# Nanobody variants against a Bacillus acyl carrier protein

The target is acyl carrier protein from Bacillus.

Target sequence: MTNVTGTKFTYEQVQDVIITVIKEEASVDEVALDATLQDLDVDSLLFAEIMIVLQDEFDQELEVEEHLNPKESKPTVNDMVKAVYTCLQV

Starting nanobody, numbered sequentially along the chain: QLQLVESGGGLVQAGGSMRLSCAASGTIDILSIGWHRQAPGKQRELVAKIIVNAPVYDDSVKGRFTISRDNTKNTVYLQMNSLKVEDTAVYYCAATEFRRGRRDYWGQGTQVTVSS

Structure prediction before any mutation:
């Protein structure tokens, strides 16, 4: 099977989606996994907009804000990928 | 401006196969592209889509339908196998662009009729 059955996603698929959405929404050419969201100029408003895009496209709530509060910490892109991937495994 | 052109619909017997194609032309950045269908008297429903590189399927078509994208041709395909009478519908190609209200684009639709 070239794809997982049903709506389960691989880590690499989730990573590619998130990197692409960040590139487009933040207008950046490169997104390193170890870059912080702050390094990419993703403030709390833009982060919320990105999460709305992801939730709409995946058609489910992604409760990542409890783990990725940009105001209280400096999450990386990889932190975000990991959080979203975990939400999608349910 | 994005333009979506479907092809491949028609009449097929139950148990048969059919392949739909959707050619996208334009210069906008596509977040997701895929297929919806609408049977008479029903609401339009998602069949399958590709979010960047991640395929998503409605439960009713899992294992029977396969969506794929040819990155070099800007074309999306829906391979429909083991067709059932309840798959009869108008199938629409649809795409969602990035940002600014995330505008949706729709093709003209193509009729798929599955006879028993």
């Amino acid at each position: 099977m070239t794809n997982v059955t049903g709506t389960k996603f691989t880590y690499e698929q989730v990573q590619d989606v998130i990197i692409t959405v960040i590139k487009e929404e933040a207008s950046v050419d490169e997104v390193a996994l170890d870059a912080t969201l702050q390094d990419l100029d993703v403030d709390s408003l833009l982060f919320a907009e990105i999460m709305i895009v992801l939730q709409d496209e995946f058609d489910q709530e992604l409760e990542v804000e409890e783990h990725l509060n940009p105001k209280e910490s400096k999450p990386t892109v990889n932190d975000m990928v990991k959080a979203v991937y975990t939400c999608l495994q349910v | 401006q994005l333009q979506l052109v479907e092809s491949g619909g028609g009449l097929v017997q139950a148990g048969g196969s059919m392949r739909l194609s959707c050619a996208a032309s334009g210069t906008i950045d596509i977040l997701s592209i895929g297929w919806h269908r609408q049977a008479p008297g029903k609401q339009r429903e998602l069949v399958a889509k590709i979010i960047v590189n991640a395929p998503v399927y409605d439960d009713s078509v899992k294992g029977r339908f396969t969506i794929s994208r040819d990155n070099t041709k800007n074309t999306v395909y829906l391979q429909m196998n083991s067709l059932k009478v309840e798959d009869t519908a108008v199938y629409y190609c649809a795409a969602t662009e990035f940002r600014r209200g995330r505008r949706d684009y729709w093709g003209q639709g193509t009729q798929v009729t599955v006879s028993s």

Every structure and binding outcome here is computed rather than measured.

## 1. Asn53Tyr + Arg99Tyr

The binder's Asn53, in CDR2, hydrogen-bonds to target Asp16, and its Arg99, in CDR3, forms a salt bridge with target Glu25. In the prediction, Asn53Tyr + Arg99Tyr severely compromises binding. No reliable pose emerges. A bulky ring may crowd Asp16, but either replacement could be responsible.

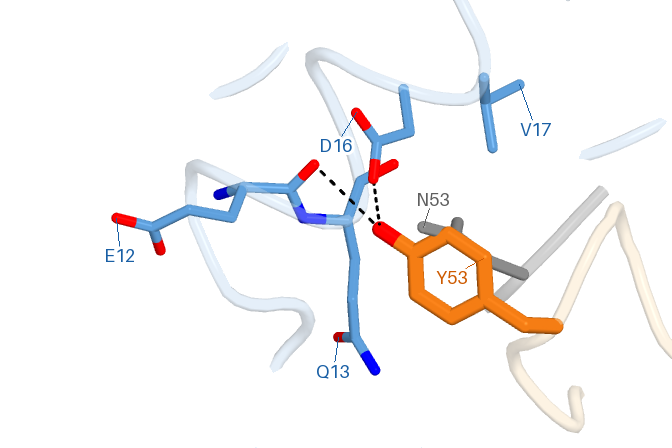
Asn53Tyr, with the old side chain gray, the new one orange, and target Glu12, Gln13, Asp16 and Val17 blue. Here and below, any dashes link polar atoms that lie close in one sampled model; the text goes by what most predictions agree on, which may be fewer bonds.

## 2. Ser32His

The binder is changed by Ser32His, at a CDR1 residue that hydrogen-bonds to target Glu57. A large impairment of predicted binding follows. The complex becomes uncertain, perhaps because an imidazole cannot fit where the small hydroxyl does.

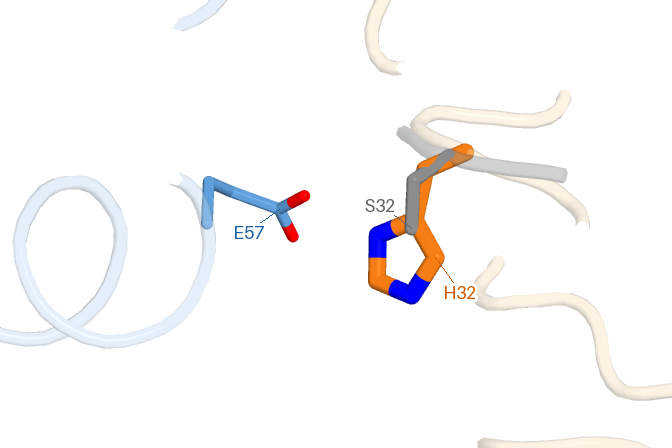
Ser32His beside target Glu57.

## 3. Tyr57Gln + Arg102Ser

Binder Tyr57 (CDR2) grazes target Asn3, while binder Arg102 (CDR3) lies against target Val53 and pairs with Asp56. The Tyr57Gln + Arg102Ser variant is predicted to bind about as well as the working design. Glutamine hydrogen-bonds to the Asn3 backbone, and serine makes no lasting contact. Either gain offsets loss, or neither matters much.

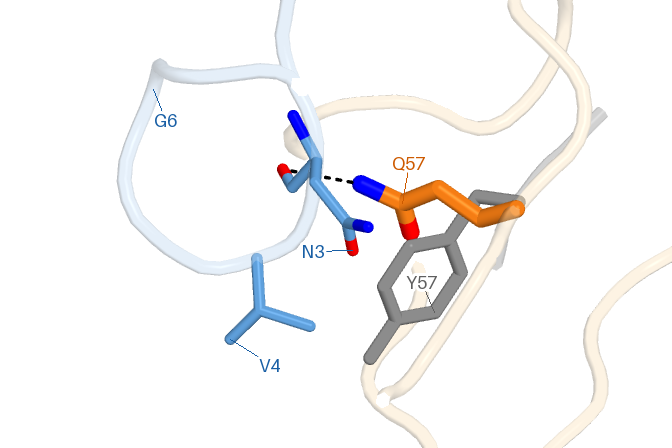
Tyr57Gln with target Asn3, Val4 and Gly6.

## 4. Ser32Tyr + Asn53Thr

Ser32Tyr + Asn53Thr replaces the binder's hydrogen-bond partners for target Glu57 and Asp16, and greatly weakens modelled binding. No dependable pose remains. Given the histidine result, bulk at position 32 is the likelier cause.

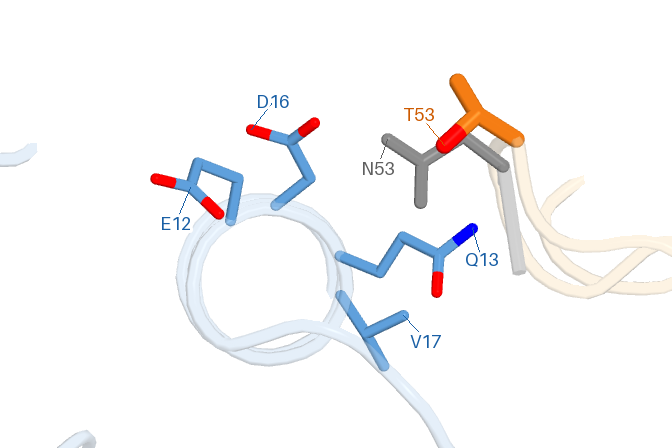
Asn53Thr with target Glu12, Gln13, Asp16 and Val17.

## 5. Tyr57Thr

Tyr57Thr removes the binder ring that brushes target Asn3. Computationally, it appears neutral. Threonine holds no steady contact, suggesting that this peripheral position contributes little.

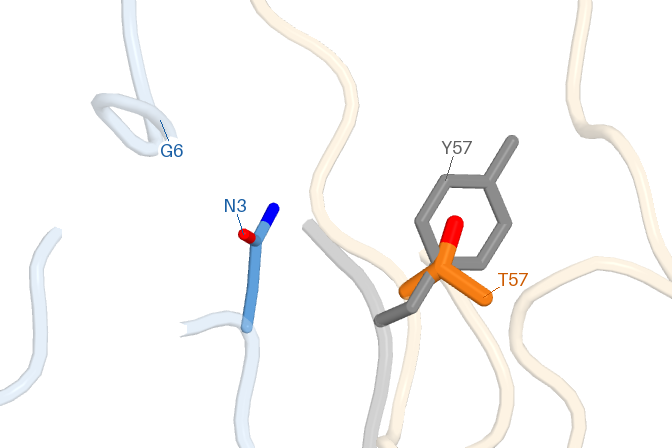
Tyr57Thr with target Asn3 and Gly6.

## 6. Leu31Tyr + Ile51Leu

Binder Leu31 (CDR1) rests on target Glu57, and binder Ile51 (CDR2) on target Val17, Glu57 and Phe58. With Leu31Tyr + Ile51Leu, predicted binding is impaired. Leucine keeps isoleucine's partners, but tyrosine disengages and binder Asn53 stops packing against target Asp16. Lost packing or altered branching at 51 could explain the decline.

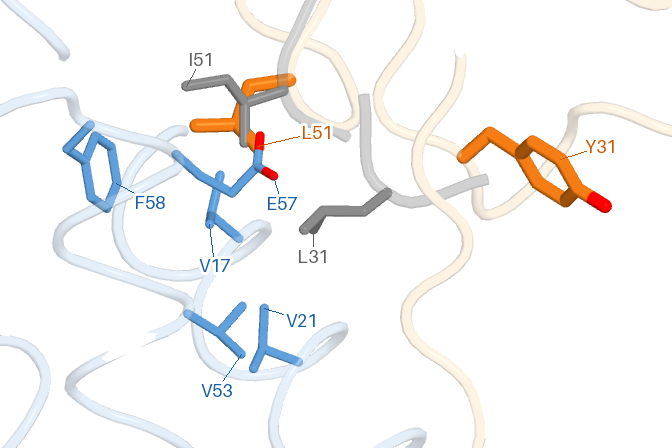
Leu31Tyr + Ile51Leu with target Val17, Val21, Val53, Glu57 and Phe58.

## 7. Val52Thr + Tyr57Leu

In CDR2, Val52 sits against target Val17 and Thr20, and Tyr57 skims target Asn3. The Val52Thr + Tyr57Leu variant is predicted to bind far worse. Threonine retains only Thr20, leucine grazes target Met1 and Thr5, and binder Asn53 loses its packing on target Asp16. Since position 57 tolerates other replacements, the likely fault is a hydroxyl replacing a methyl beside hydrophobic Val17.

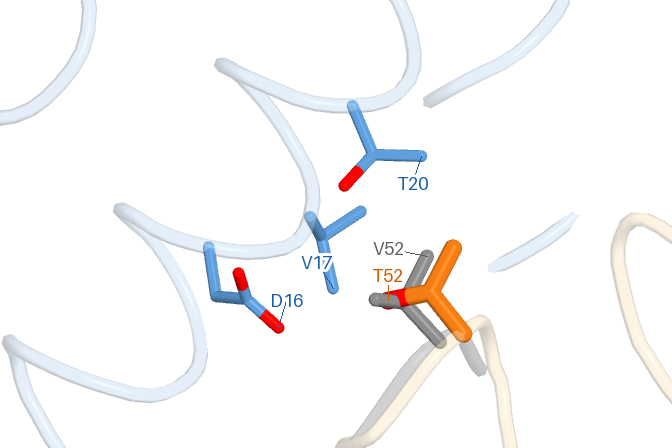
Val52Thr with target Asp16, Val17 and Thr20.

## 8. Leu31Lys + Arg99His

Leu31Lys + Arg99His alters binder residues touching target Glu57 and Glu25, and leaves computed binding about as it is. The pose shifts: lysine reaches target Thr20, and histidine only brushes target Glu24, Glu25 and Ser27. New contacts from binder Lys49 to target Asp56 and Glu57 may offset losses such as the Glu25 salt bridge.

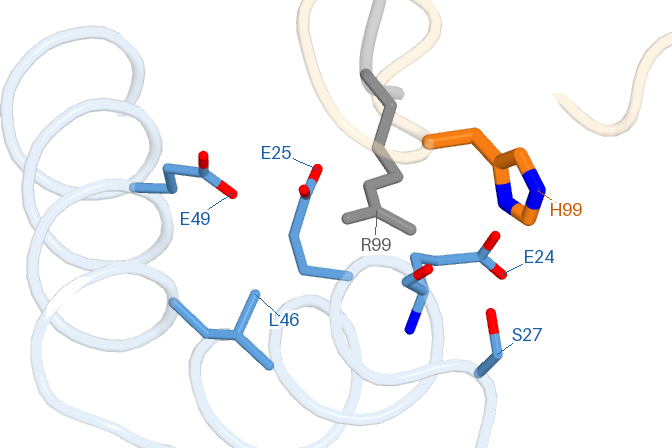
Arg99His with target Glu24, Glu25 and Ser27.

## 9. Arg99Thr

Arg99Thr removes the binder arginine that engages both the carboxylate and backbone of target Glu25. In the model, it appears neutral. Threonine makes no persistent contact, so that salt bridge seems dispensable, perhaps because water competes for the charges.

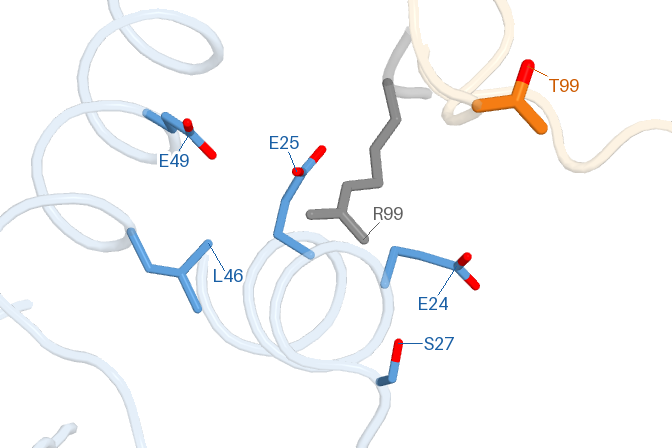
Arg99Thr with target Glu24, Glu25 and Ser27.

## 10. Ser32Gly + Pro55Asn

Ser32Gly + Pro55Asn removes the binder hydroxyl bonded to target Glu57 and a CDR2 proline resting on target Asn3. Severe impairment of predicted binding follows, with no trustworthy pose. The missing hydrogen bond, looser loops or both may be responsible.

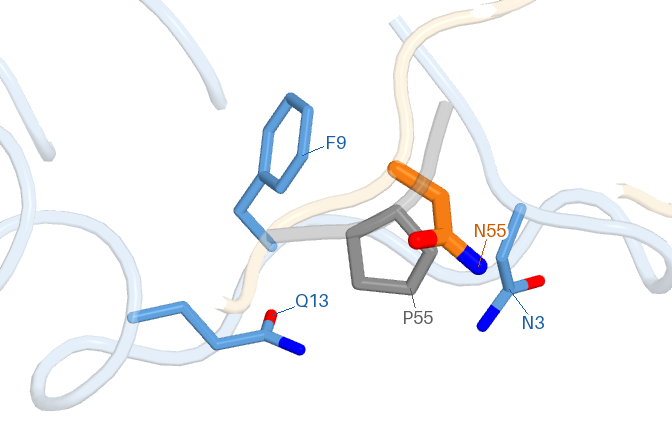
Pro55Asn with target Asn3, Phe9 and Gln13.

## 11. Asp29Ser + Ile51Leu

Binder Asp29 (CDR1) lies near the like-charged target Glu24, and binder Ile51 covers target Val17, Glu57 and Phe58. The Asp29Ser + Ile51Leu variant is expected to bind worse. Serine removes the repulsion and leucine keeps the same partners, so the contacts do not explain this.

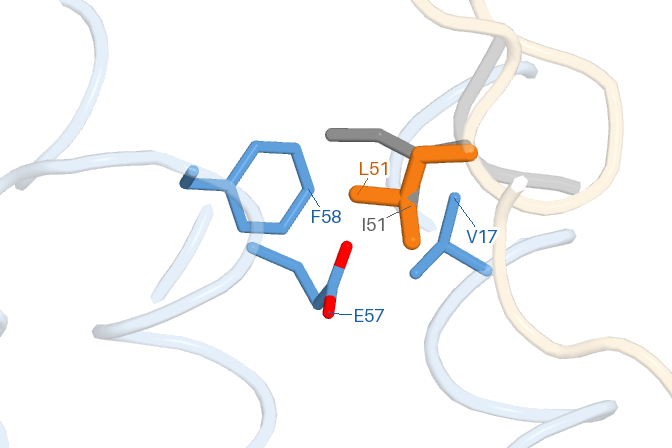
Ile51Leu with target Val17, Glu57 and Phe58.

## 12. Phe98Trp

Phe98Trp enlarges a CDR3 ring lying against target Val21 and Glu24, and weakens predicted binding. Tryptophan keeps both contacts and adds a hydrogen bond to Glu24. The contacts alone give no reason, though the larger ring may fit this helical surface poorly.

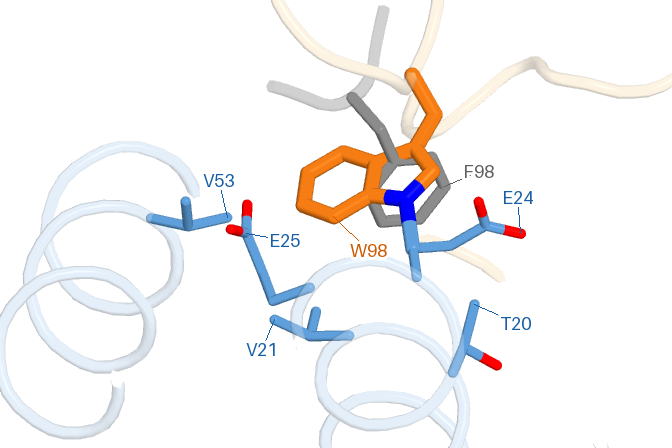
Phe98Trp with target Thr20, Val21, Glu24, Glu25 and Val53.

## 13. Ile28Val + Phe98Arg

Binder Ile28 (CDR1) has no stable target contact, while binder Phe98 meets target Val21 and Glu24. In the prediction, Ile28Val + Phe98Arg boosts binding, and this becomes the working design.

Valine also stays out of contact, and arginine lies along target Thr20 and Glu24 in a shifted pose. Binder Arg100 now touches target Glu25, binder Arg102 moves its salt bridge from target Asp56 to Glu25, and binder Asp29 no longer sits close to Glu24. A flexible cation plausibly suits this acidic patch, although neither replacement is tested alone.

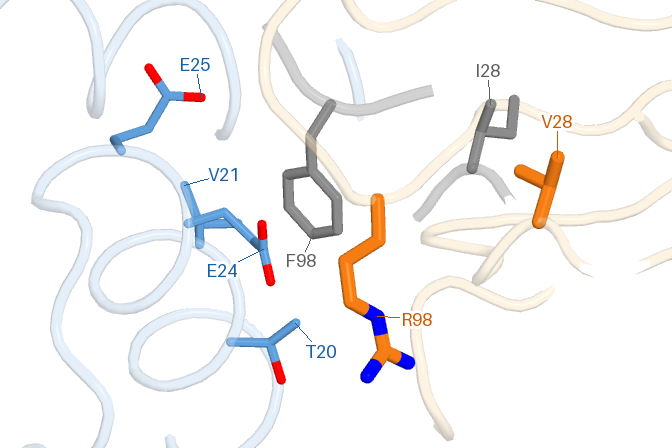
Ile28Val + Phe98Arg with target Thr20, Val21, Glu24 and Glu25.

## 14. Arg98Leu

The binder is changed by Arg98Leu, at the residue now against target Thr20 and Glu24. Predicted binding is enhanced, and the replacement is carried forward. Leucine keeps both contacts, suggesting that the site rewards compact aliphatic packing more than charge or aromatic bulk.

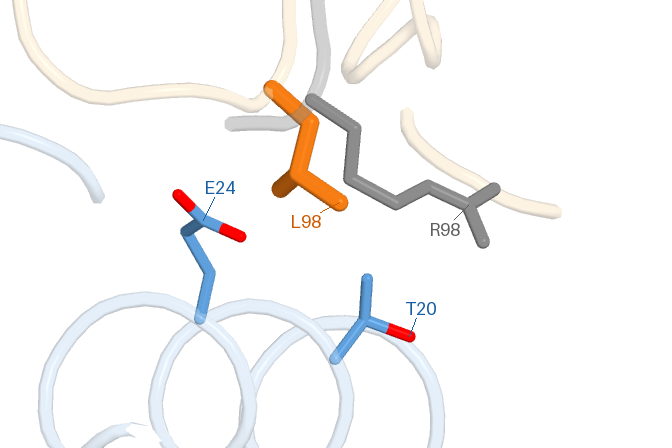
Arg98Leu with target Thr20 and Glu24.

## 15. Leu31Pro + Val56Ile

Binder Leu31 contacts target Glu57, and binder Val56 (CDR2) contacts target Phe9. The Leu31Pro + Val56Ile variant binds far worse in the model. The pose moves, with proline meeting target Thr20 and isoleucine adding target Phe58. Binder Leu98 slides to target Val21, Val53 and Glu57, and binder Arg100 loses a salt bridge to target Glu25. Proline may distort CDR1, or the larger isoleucine may displace the binder.

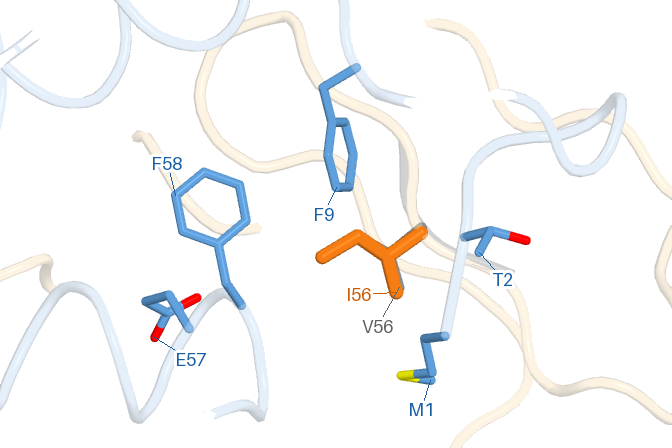
Val56Ile with target Phe9, Glu57 and Phe58.

## 16. Leu31Ile + Ser32Tyr

Leu31Ile + Ser32Tyr changes both CDR1 residues touching target Glu57, and sharply weakens computed binding. The binder cannot be placed with confidence, as in every variant that replaces Ser32, so tyrosine is the main suspect.

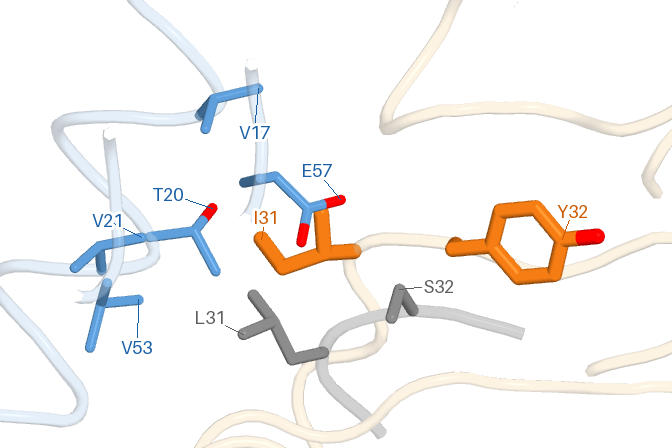
Leu31Ile + Ser32Tyr with target Val17, Thr20, Val21, Val53 and Glu57.

## 17. Ile30Pro + Ile51Leu

Binder Ile30 (CDR1) makes no lasting contact, while binder Ile51 sits on target Val17, Glu57 and Phe58. Ile30Pro + Ile51Leu appears neutral in the prediction. Proline stays unengaged and leucine keeps those partners, but binder Leu98 shifts from target Thr20 toward Val21 and Val53. This new packing may balance the loss of the salt bridges to target Glu25.

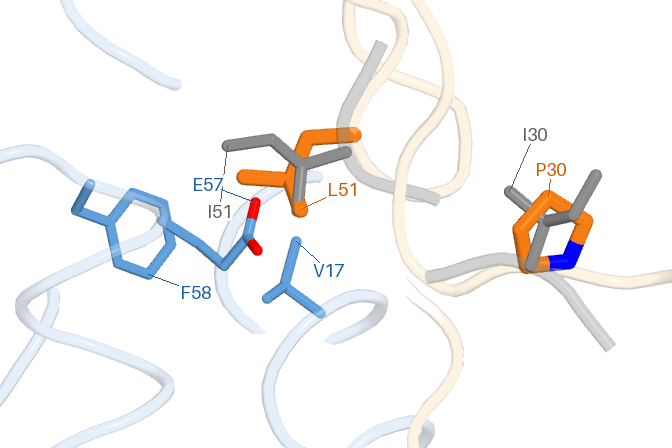
Ile30Pro + Ile51Leu with target Val17, Glu57 and Phe58.

## 18. Asn53Thr + Asp104Thr

Binder Asn53 hydrogen-bonds to target Asp16, and binder Asp104 (CDR3) has no steady partner. With Asn53Thr + Asp104Thr, predicted binding is enhanced, and both join the working design. Thr53 keeps the hydrogen bond and adds packing against Asp16, while Thr104 remains out of contact. Either the closer fit or reduced negative charge facing an acidic target could account for the gain.

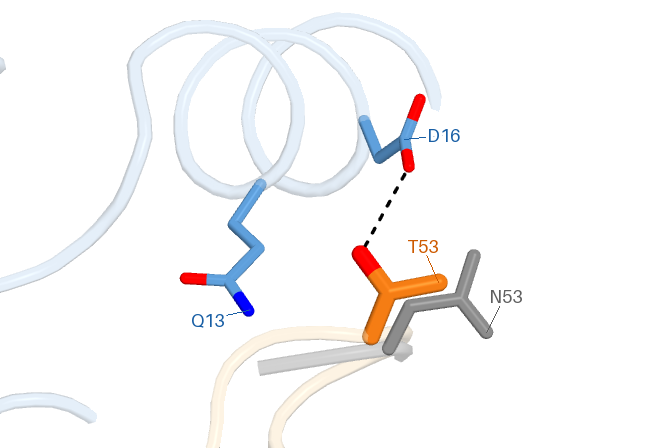
Asn53Thr with target Gln13 and Asp16.

## 19. Lys49Leu + Arg102Gly

Binder Lys49 (CDR2) holds target Glu57 through a salt bridge, packing and a backbone hydrogen bond. Binder Arg102 pairs with target Glu25 and rests on Val53. The Lys49Leu + Arg102Gly variant is predicted to bind far worse and yields no reliable pose. Arg102 was replaceable in variant 3, which points toward Lys49, although the pose has since changed.

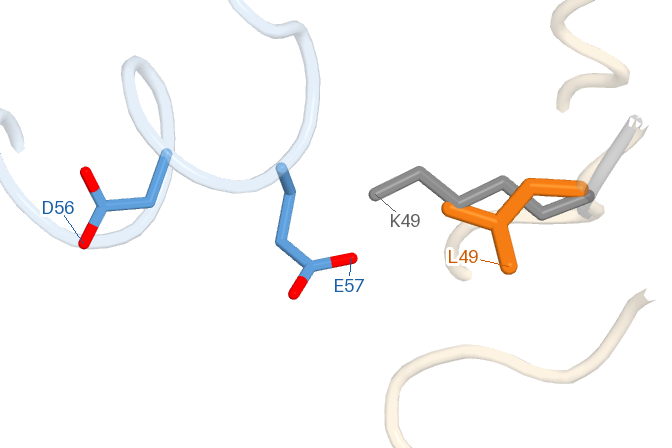
Lys49Leu, laid onto the earlier design's pose, with target Asp56 and Glu57.

## The resulting design

The best design is variant 18, with a confidently modelled interface and far better predicted binding than the start. It carries Ile28Val + Asn53Thr + Phe98Leu + Asp104Thr.

Final sequence: QLQLVESGGGLVQAGGSMRLSCAASGTVDILSIGWHRQAPGKQRELVAKIIVTAPVYDDSVKGRFTISRDNTKNTVYLQMNSLKVEDTAVYYCAATELRRGRRTYWGQGTQVTVSS

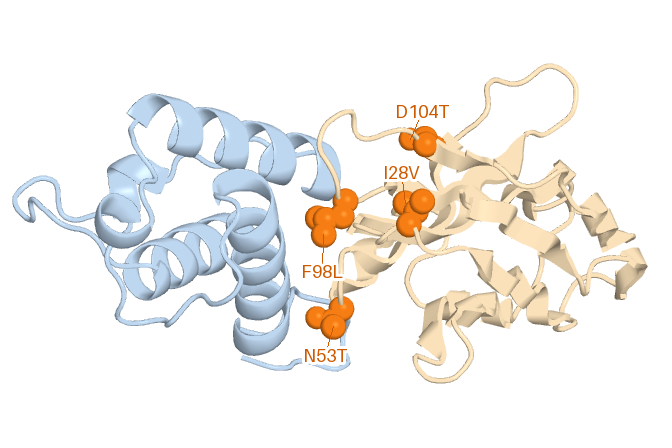
The final complex, with the target pale blue, the binder pale orange and side chains differing from the start as orange spheres.

## What this target wants from a binder

The predictions favor hydrophobic packing bordered by partners for the target's acidic residues. Binder Ile51, Val52, Ala54 and Val56 cover target Phe9, Val17, Thr20 and Phe58. Target Glu57 is met by the small hydroxyl of binder Ser32 and the positive charge of Lys49. Leucine is the best residue tried at binder position 98, against target Thr20 and Glu24. A small hydrogen-bonding residue at 53 suits target Asp16, and binder Arg100 and Arg102 pair with target Glu25.

Binder positions 57 and 99 tolerate change in the starting design. The predictions disfavor replacing Ser32, especially with a ring, and placing tryptophan at 98. On the less certain evidence of paired replacements, they also argue against a polar residue at 52, proline at 31 and removing the charge at 49.